Binding this site on a bacterial UPF0175 family protein posed a problem of mixed chemistry. Its helices and loops displayed acidic and basic side chains beside aromatic and aliphatic ones, so an antibody Fv had to cover nonpolar surface without stranding the neighbouring charges. All structures and outcomes described here were computed predictions, and real binding may differ.

Target sequence: MKTEKITFNVPEDVLASLKVGVKGLELDMRRFLALQYFKKKRLSMGKAAKLAGMNRFDFMDFLVSEGVVLFDYDESAVGEELEGVKRLGELIS

Starting Fv: VH: QVQLVQSGAEVKKPGSSVKVSCKASGYEFEGYSISWVRQAPGQGLEYLGIILPNDGYTNYNEKFKGRVTITADKSTSTAYMELSSLRSEDTAVYYCARSNGFFGKINFSFNVWGQGTMVTVSS VL: DVVMTQSPLSLPVTLGQPASISCRSSQSLVRSNGITELYWFQQRPGQSPRRLIYKGSTLTSGVPDRFSGSGSGTDFTLKISRVEAEDVGVYYCMQGIQSPPTFGQGTKLEIK

Predicted starting complex, target first:
């Protein structure tokens, strides 16, 4: 599987204030970004879960825990709408 | 497959300690909290405490008056619960349970449970 | 601590019939952001607990849709539309709004 690495610096005082360490911050950032991309319909459920480092069930659990309302999606209708998003996601990636 | 596998049953004498392990697999161990919950025979469920494995932060139920210690070993993806000064009323099945959420934020969703560890305290 | 009270404590049900379990909390389980911190667990004989419902009414993935959760504030209900043999066990509600999380006493569901 091909992956790409993103690297940037975090000031030590900011990291110390968060008390999660570098790995903890990485995980939080991935989850928050995955949440936002899913809410904004930029990523499918499966791709957003992948970004978050979660399986689909854990990511759905996470979304609900963060106040995302999932029952507004009709699975058949969402599937059709997400097909177009998948194509864009494949082109960008 | 997400799993929590606990250590085997223990028989202990009053006044001693017990340490139960909970080995996690199938997910990023540092990304999820582990809580401990017990159930005395024929009784309901009772929370003991939680650990955030990323930094070792713990929070305990005050009922146990400092008798409980929860730790995690990131290198083996294993959480531990130690209960000291055991009494007969500590006889119970002890469960570990995993919760989802952001770091630094305690939550109690308990979406995955271990199989339980019976601890019997008798003279 | 938040007190969680379940009723009934024993619930014999005929196969194929509905079942309903009540749970009451000593204080509101709704956060300022509107999220309800109420959970339902099922414990089949000899097994560990399994989460059925979280955040008040959301079904955990893999749980049959004959289970549903409803309620608001301090009064909550778990419903099973048609009881099956595999539903035998003890059902617990739990609050997650504050530490320590606390459980109801349990409701033992049996087939009569």
């Amino acid at each position: 599987m091909k992956t790409e690495k993103i690297t940037f610096n975090v000031p030590e005082d900011v990291l110390a204030s968060l008390k999660v360490g570098v790995k903890g911050l990485e995980l939080d950032m991935r989850r928050f970004l995955a949440l936002q991309y899913f809410k904004k319909k930029r990523l499918s459920m499966g791709k957003a879960a992948k970004l978050a480092g979660m399986n689909r069930f854990d990511f759905m659990d996470f979304l609900v825990s963060e106040g995302v309302v999932l029952f507004d999606y009709d699975e058949s209708a969402v599937g059709e709408e997400l097909e177009g998003v998948k194509r864009l996601g494949e082109l960008i990636s | 497959q997400v799993q929590l596998v606990q250590s085997g049953a223990e028989v202990k004498k009053p006044g001693s300690s017990v340490k139960v392990s909970c080995k996690a697999s199938g997910y990023e161990f540092e990304g999820y909290s582990i809580s401990w919950v017990r159930q005395a025979p024929g009784q309901g469920l009772e929370y003991l405490g939680i650990i955030l494995p990323n930094d070792g932060y713990t929070n305990y139920n005050e009922k146990f008056k400092g008798r409980v210690t929860i730790t995690a070993d990131k290198s083996t993806s294993t959480a531990y619960m130690e209960l000291s000064s055991l009494r007969s009323e500590d006889t119970a099945v002890y469960y570990c349970a995993r919760s989802n959420g952001f770091f630094g934020k305690i939550n109690f969703s308990f979406n995955v449970w271990g199989q339980g560890t019976m601890v019997t305290v008798s003279s | 601590d938040v007190v969680m009270t379940q009723s009934p404590l024993s619930l014999p049900v005929t196969l194929g019939q509905p079942a309903s379990i009540s749970c009451r909390s000593s204080q509101s389980l709704v956060r300022s952001n509107g999220i309800t911190e109420l959970y339902w667990f099922q414990q089949r004989p000899g097994q560990s607990p399994r989460r059925l419902i979280y955040k008040g009414s959301t079904l955990t993935s893999g749980v049959p849709d004959r289970f549903s959760g409803s309620g608001s504030g301090t009064d909550f209900t778990l419903k099973i539309s048609r009881v099956e043999a595999e539903d035998v066990g003890v059902y617990y509600c739990m609050q997650g709004i504050q530490s320590p999380p606390t459980f109801g006493q349990g409701t033992k569901l049996e087939i009569k």

The prefixes H: and L: mark the binder's heavy and light chains, and residues without a prefix belong to the target. Numbering runs sequentially along each chain, following no antibody scheme. Each variant was built on the best design so far, called the template, and compared with it.

## Variant 1: H:R98A

At the base of CDR-H3, H:R98 formed a salt bridge with D58. With alanine in its place, the target was predicted to be engaged far worse than by the template. No reliable binding geometry emerged. Alanine has neither the reach nor the charge to pair with D58, which probably explained the loss.

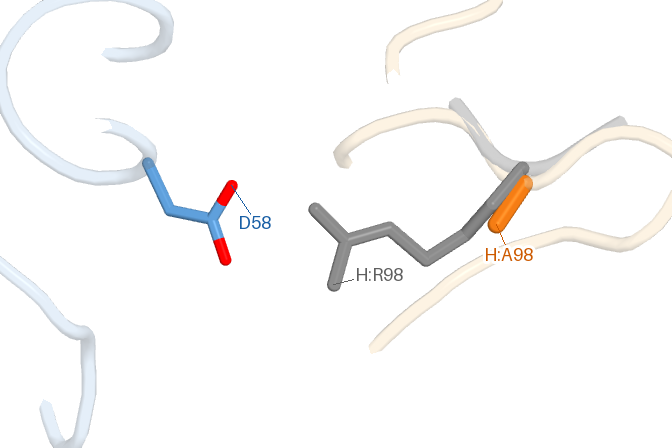
H:R98A near target D58, with the old side chain gray, the new one orange and the target's residues blue. The close-ups each come from a single predicted structure, whose polar contacts are dashed; a bond that most other predictions lack is treated as absent in the text.

## Variant 2: H:F102R

The ring of H:F102 in CDR-H3 lay against D28, R31, F32, F62 and E66. When arginine was introduced, the computed verdict for binding was severe impairment. The variant could not be placed on the target with confidence. Despite the nearby acids, this position seemed to need a nonpolar ring, and a positive charge may also have repelled R31.

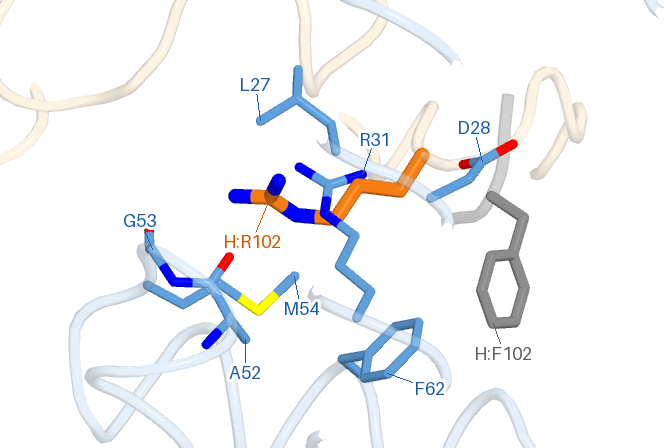
H:F102R laid onto the template's pose, with target D28, R31, M54 and F62.

## Variant 3: H:G31F

H:G31 in CDR-H1 hydrogen-bonded to R31 through its backbone. Under replacement by phenylalanine, the modelled interface became weaker, and its geometry was uncertain. Glycine permits close approach and unusual backbone angles, and a bulky ring may have compromised either.

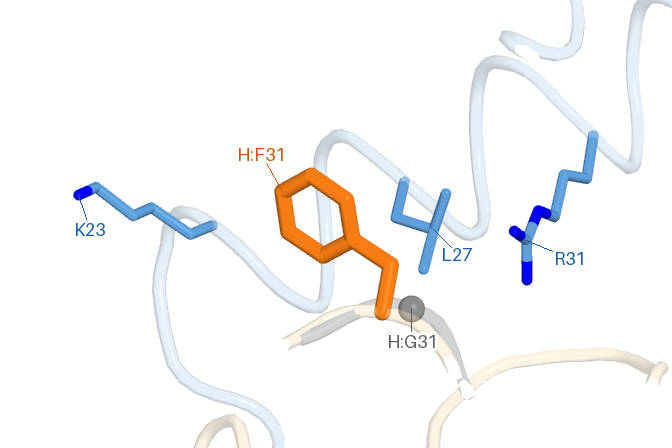
H:G31F with target K23, L27 and R31.

## Variant 4: H:R98N

Asparagine, polar but neutral, replaced the arginine paired with D58. Applied to this binder, it yielded a far looser predicted complex, with no dependable pose. Hydrogen-bonding capacity on a short side chain was apparently no substitute for a long, charged one.

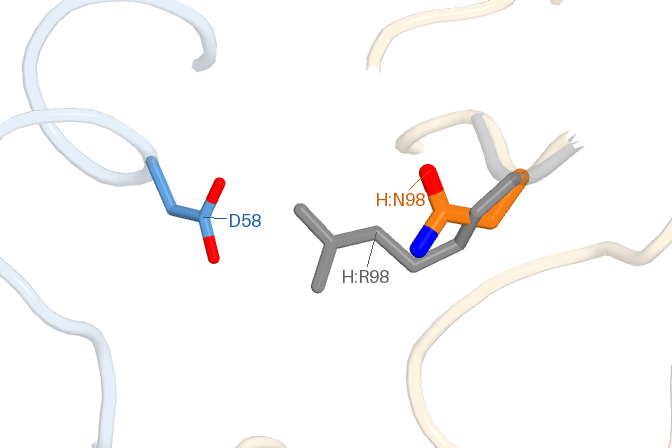
H:R98N superposed on the template's pose beside target D58.

## Variant 5: H:N54D

In CDR-H2, aspartate replaced H:N54, which had hydrogen-bonded to the backbone of V20. The predicted interaction with the target suffered, and the new contacts could not be assigned. Aspartate preserves the shape of asparagine but adds a negative charge, which may have been poorly accommodated near the target's backbone carbonyls and the adjacent H:D55.

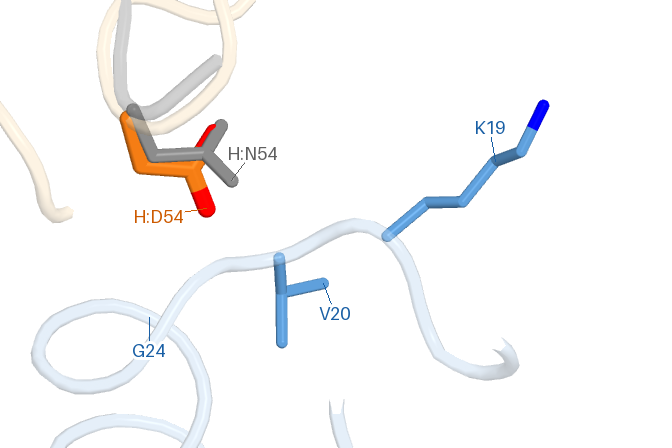
H:N54D laid onto the template's pose, with target K19, V20 and G24.

## Variant 6: H:R98Y and H:F103Y

Tyrosines replaced both H:R98, the partner of D58, and H:F103, which rested against V20, G24, L27 and D28 and made a backbone hydrogen bond to D28. With both in place, modelled engagement was far worse than for the template. No trustworthy arrangement was found. Losing the arginine could have sufficed, judging by its other replacements, so the effect of H:F103Y remained unknown.

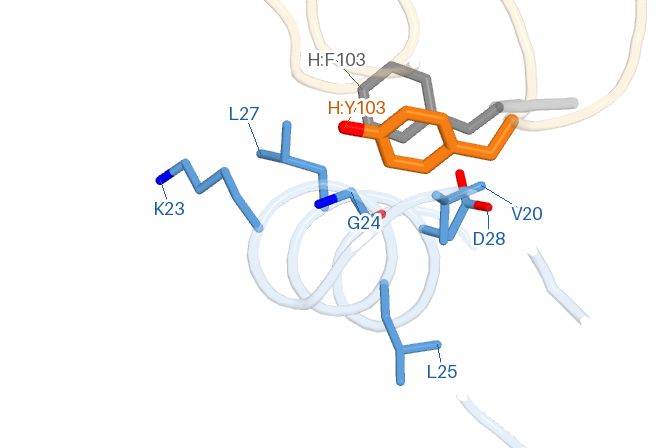
H:F103Y overlaid on the template's pose, with target V20, G24, L27 and D28.

## Variant 7: H:N100K

H:N100 in CDR-H3 hydrogen-bonded to the backbone of D58 and touched F62. When lysine was introduced, the predicted verdict was a large impairment, and the binding mode was left unresolved. A plausible cause was the cost of stripping water from a charged amine beside the F62 ring and the like-charged R31.

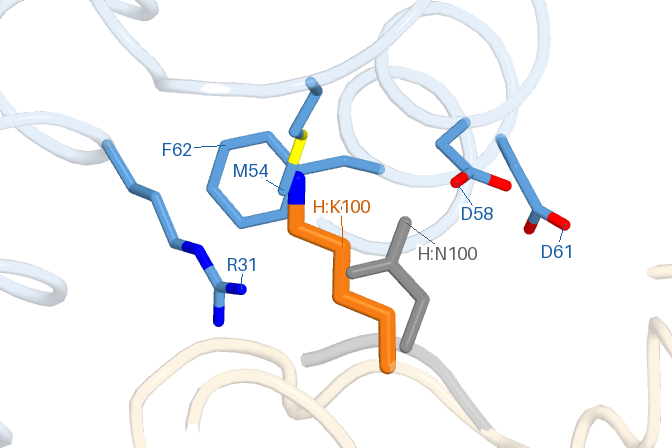
H:N100K laid onto the template's pose, with target R31, M54, D58, D61 and F62.

## Variant 8: H:N54S and H:D55N

Serine replaced H:N54, with its hydrogen bond to the V20 backbone, and asparagine replaced H:D55, which only grazed K19. Under this pair, the computed interface became stronger, and the variant became the template.

H:S54 merely brushed V20 and G24, while H:N55 hydrogen-bonded to the backbone of K19. Elsewhere, H:E30 gained contact with K23, and H:N100 lost contact with F62. Trading a carboxylate for an amide may have suited the target's exposed backbone, but neither replacement was tested alone, so neither could take the credit.

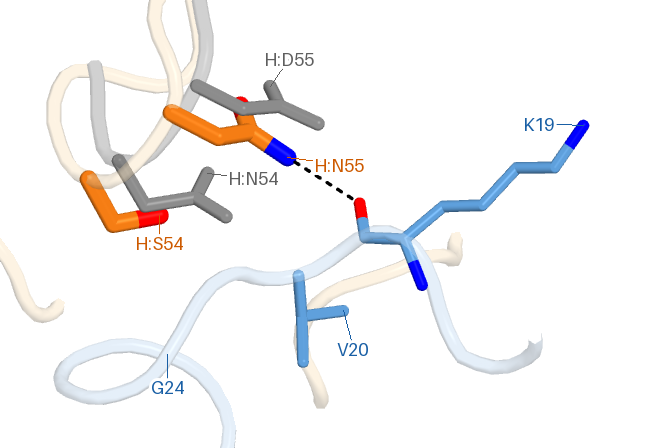
H:N54S and H:D55N with target K19, V20 and G24.

## Variant 9: H:R98N

Asparagine was tried again at H:R98, which still paired with D58 in the new template. The replacement yielded a looser binder in the prediction. H:N98 kept no consistent contact with the target, and the salt bridge from H:E28 to R30 also disappeared. The penalty was milder than before, but the altered CDR-H2 apparently did not remove the need for a charge facing D58.

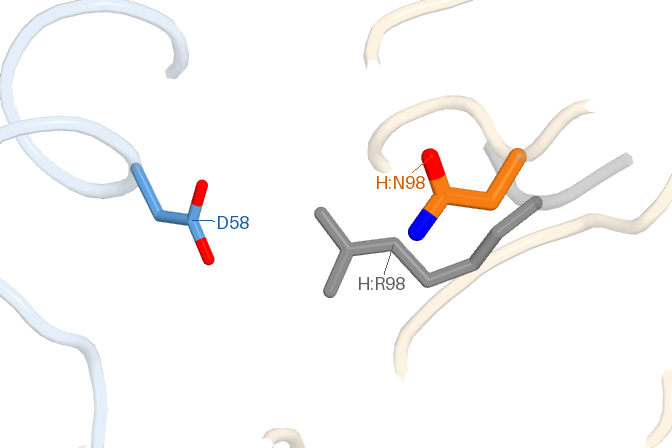
H:R98N beside target D58.

## Variant 10: H:S54R

Arginine replaced H:S54, which had been in only faint contact with V20 and G24. The modelled interaction suffered greatly, leaving no credible pose to inspect. A residue that touches little may still have little room. Together with the aspartate result, this suggested a preference for a compact, neutral side chain here.

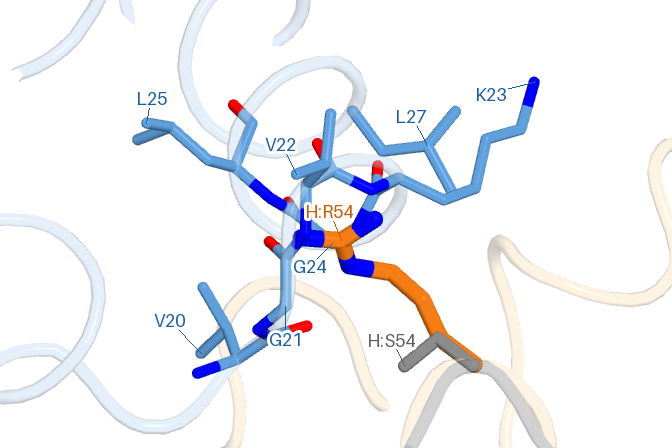
H:S54R superposed on the template's pose, with target V20, G21, K23 and G24.

## Variant 11: H:N100I

Isoleucine replaced H:N100, which at this stage held only its hydrogen bond to the D58 backbone. With H:N100I in place, the target was predicted to be engaged better than by the template, and the replacement was carried forward.

The hydrogen bond was gone, and H:I100 nestled against M54 and F62. Covering these nonpolar side chains was probably worth more than a polar bond that water could also supply. The same reading accounted for the poor showing of lysine, which offers hydrocarbon but ends in a charge.

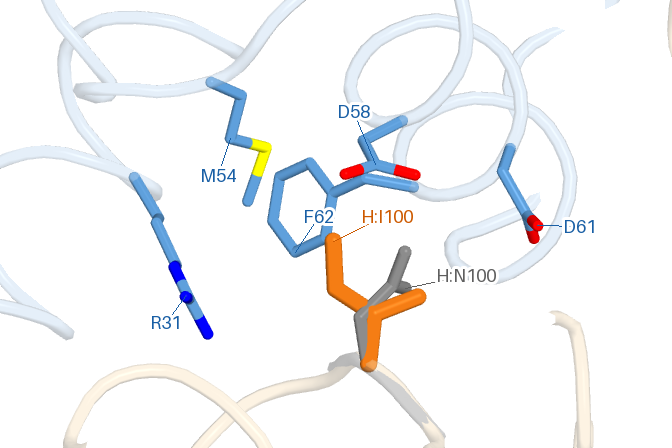
H:N100I with target R31, M54, D58, D61 and F62.

## Variant 12: H:G31W and H:F102R

Tryptophan replaced H:G31, whose backbone bonded to R31, and arginine replaced H:F102, whose contacts included F32 and F62. When both were introduced, the computed verdict was severe impairment, with no well-defined complex. H:F102R had been very damaging alone, and a ring had already fared badly at H:G31, so both may have contributed.

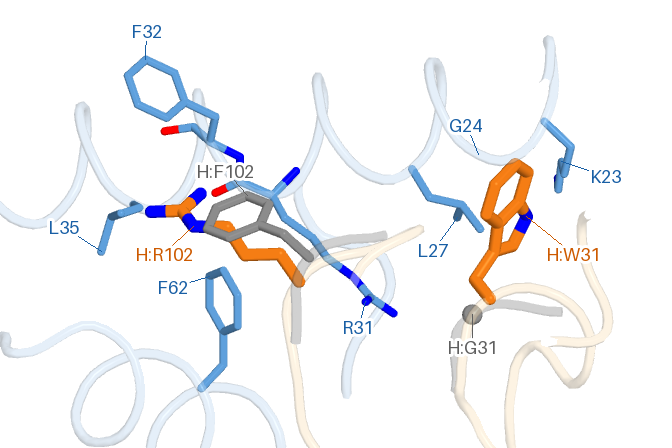
H:G31W and H:F102R laid onto the template's pose, with target L27, R31, F32 and F62.

## Variant 13: L:S61W

L:S61 in CDR-L2 sat against F57. Under replacement by tryptophan, the predicted interface became neither clearly stronger nor weaker, and the template was kept. L:W61 touched the same F57 and found no further partner. The position seemed to have room for bulk without rewarding it.

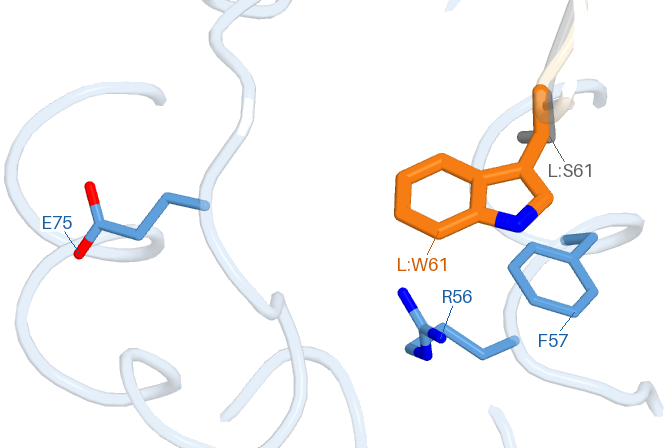
L:S61W with target R56, F57 and E75, the template laid onto the variant's pose.

## Variant 14: H:N111Y

H:N111 in CDR-H3 hydrogen-bonded to D58 and D61. Tyrosine here yielded a binder predicted to be roughly equivalent to the template, and it was not retained. H:Y111 leaned on F57 and D61, and H:I100 gained contact with R31. Meanwhile, H:E28 lost its salt bridge to R30, and H:Y32 its packing against D58. The new packing apparently offset what was given up.

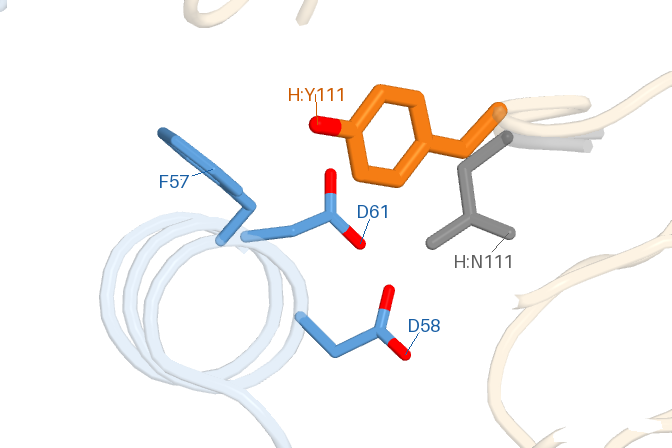
H:N111Y with target F57, D58 and D61.

## Variant 15: H:E28D and L:I35G

Aspartate shortened H:E28 in CDR-H1, which formed salt bridges with K23 and R30 and touched L27. Glycine replaced L:I35 in CDR-L1, which lay against E66 and G67. The computed interaction between this variant and the target suffered.

H:D28 kept only the bridge to K23, L:G35 had no lasting contact, and H:I100 parted from M54. Reduced reach and packing were a likely cause, although the cost could not be divided between the replacements.

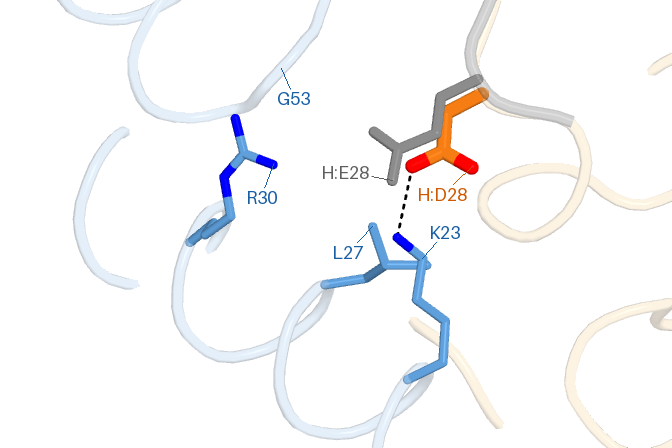
H:E28D with target K23, L27, R30 and G53.

## Variant 16: H:G101T

H:G101 in CDR-H3 made a backbone hydrogen bond to R31. With threonine in its place, modelled engagement was better than for the template, and the replacement was kept.

H:T101 preserved that bond, and the neighbouring H:I100 gained contact with R31 while losing M54. The H:E28 bridge to R30 and the packing of H:Y32 against D58 were also lost. These contacts did not readily explain the gain. Threonine may have restricted the loop to a suitable conformation, since its branched side chain allows much less backbone freedom than glycine has.

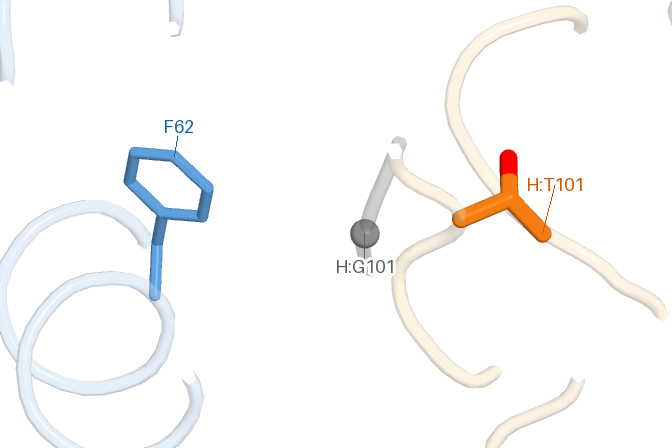
H:G101T beside target F62.

## The resulting design and the target's preferences

Variant 16 ranked best overall. It carried H:N54S, H:D55N, H:N100I and H:G101T, had a confidently modelled interface, and was predicted to bind far better than the starting Fv.

Final Fv: VH: QVQLVQSGAEVKKPGSSVKVSCKASGYEFEGYSISWVRQAPGQGLEYLGIILPSNGYTNYNEKFKGRVTITADKSTSTAYMELSSLRSEDTAVYYCARSITFFGKINFSFNVWGQGTMVTVSS VL: DVVMTQSPLSLPVTLGQPASISCRSSQSLVRSNGITELYWFQQRPGQSPRRLIYKGSTLTSGVPDRFSGSGSGTDFTLKISRVEAEDVGVYYCMQGIQSPPTFGQGTKLEIK

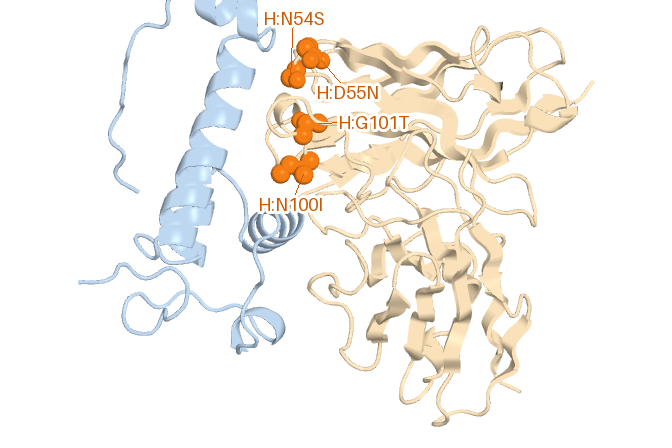
The whole final complex, with the target pale blue, the binder pale orange and the side chains that differ from the start as orange spheres.

The predictions favored an interface centred on CDR-H3, with arginine at H:98 to pair with D58, a nonpolar isoleucine at H:100 against R31 and F62, and phenylalanine at H:102 against F32 and F62. Threonine was preferred to glycine at H:101, where the backbone bonded to R31. H:F103 met D28 and F32 in the final complex, although its contribution was never isolated.

Around this core, they favored glycine at H:31 and the neutral serine and asparagine pair at H:54 and H:55. H:E28 paired with K23, while its bridge to R30 appeared dispensable, and H:Y32 hydrogen-bonded to D58. The light chain supplied a salt bridge from L:R51 to D61 and covered V64 with L:Y54, L:K55 and L:T58, none of which was varied. H:111 and L:61 accepted aromatic rings without clear benefit.

The changes to avoid, according to the predictions, were removing the arginine at H:98, placing a charge at H:54 or a positive charge at H:100 or H:102, adding a large ring at H:31, and trimming H:E28 and L:I35 together.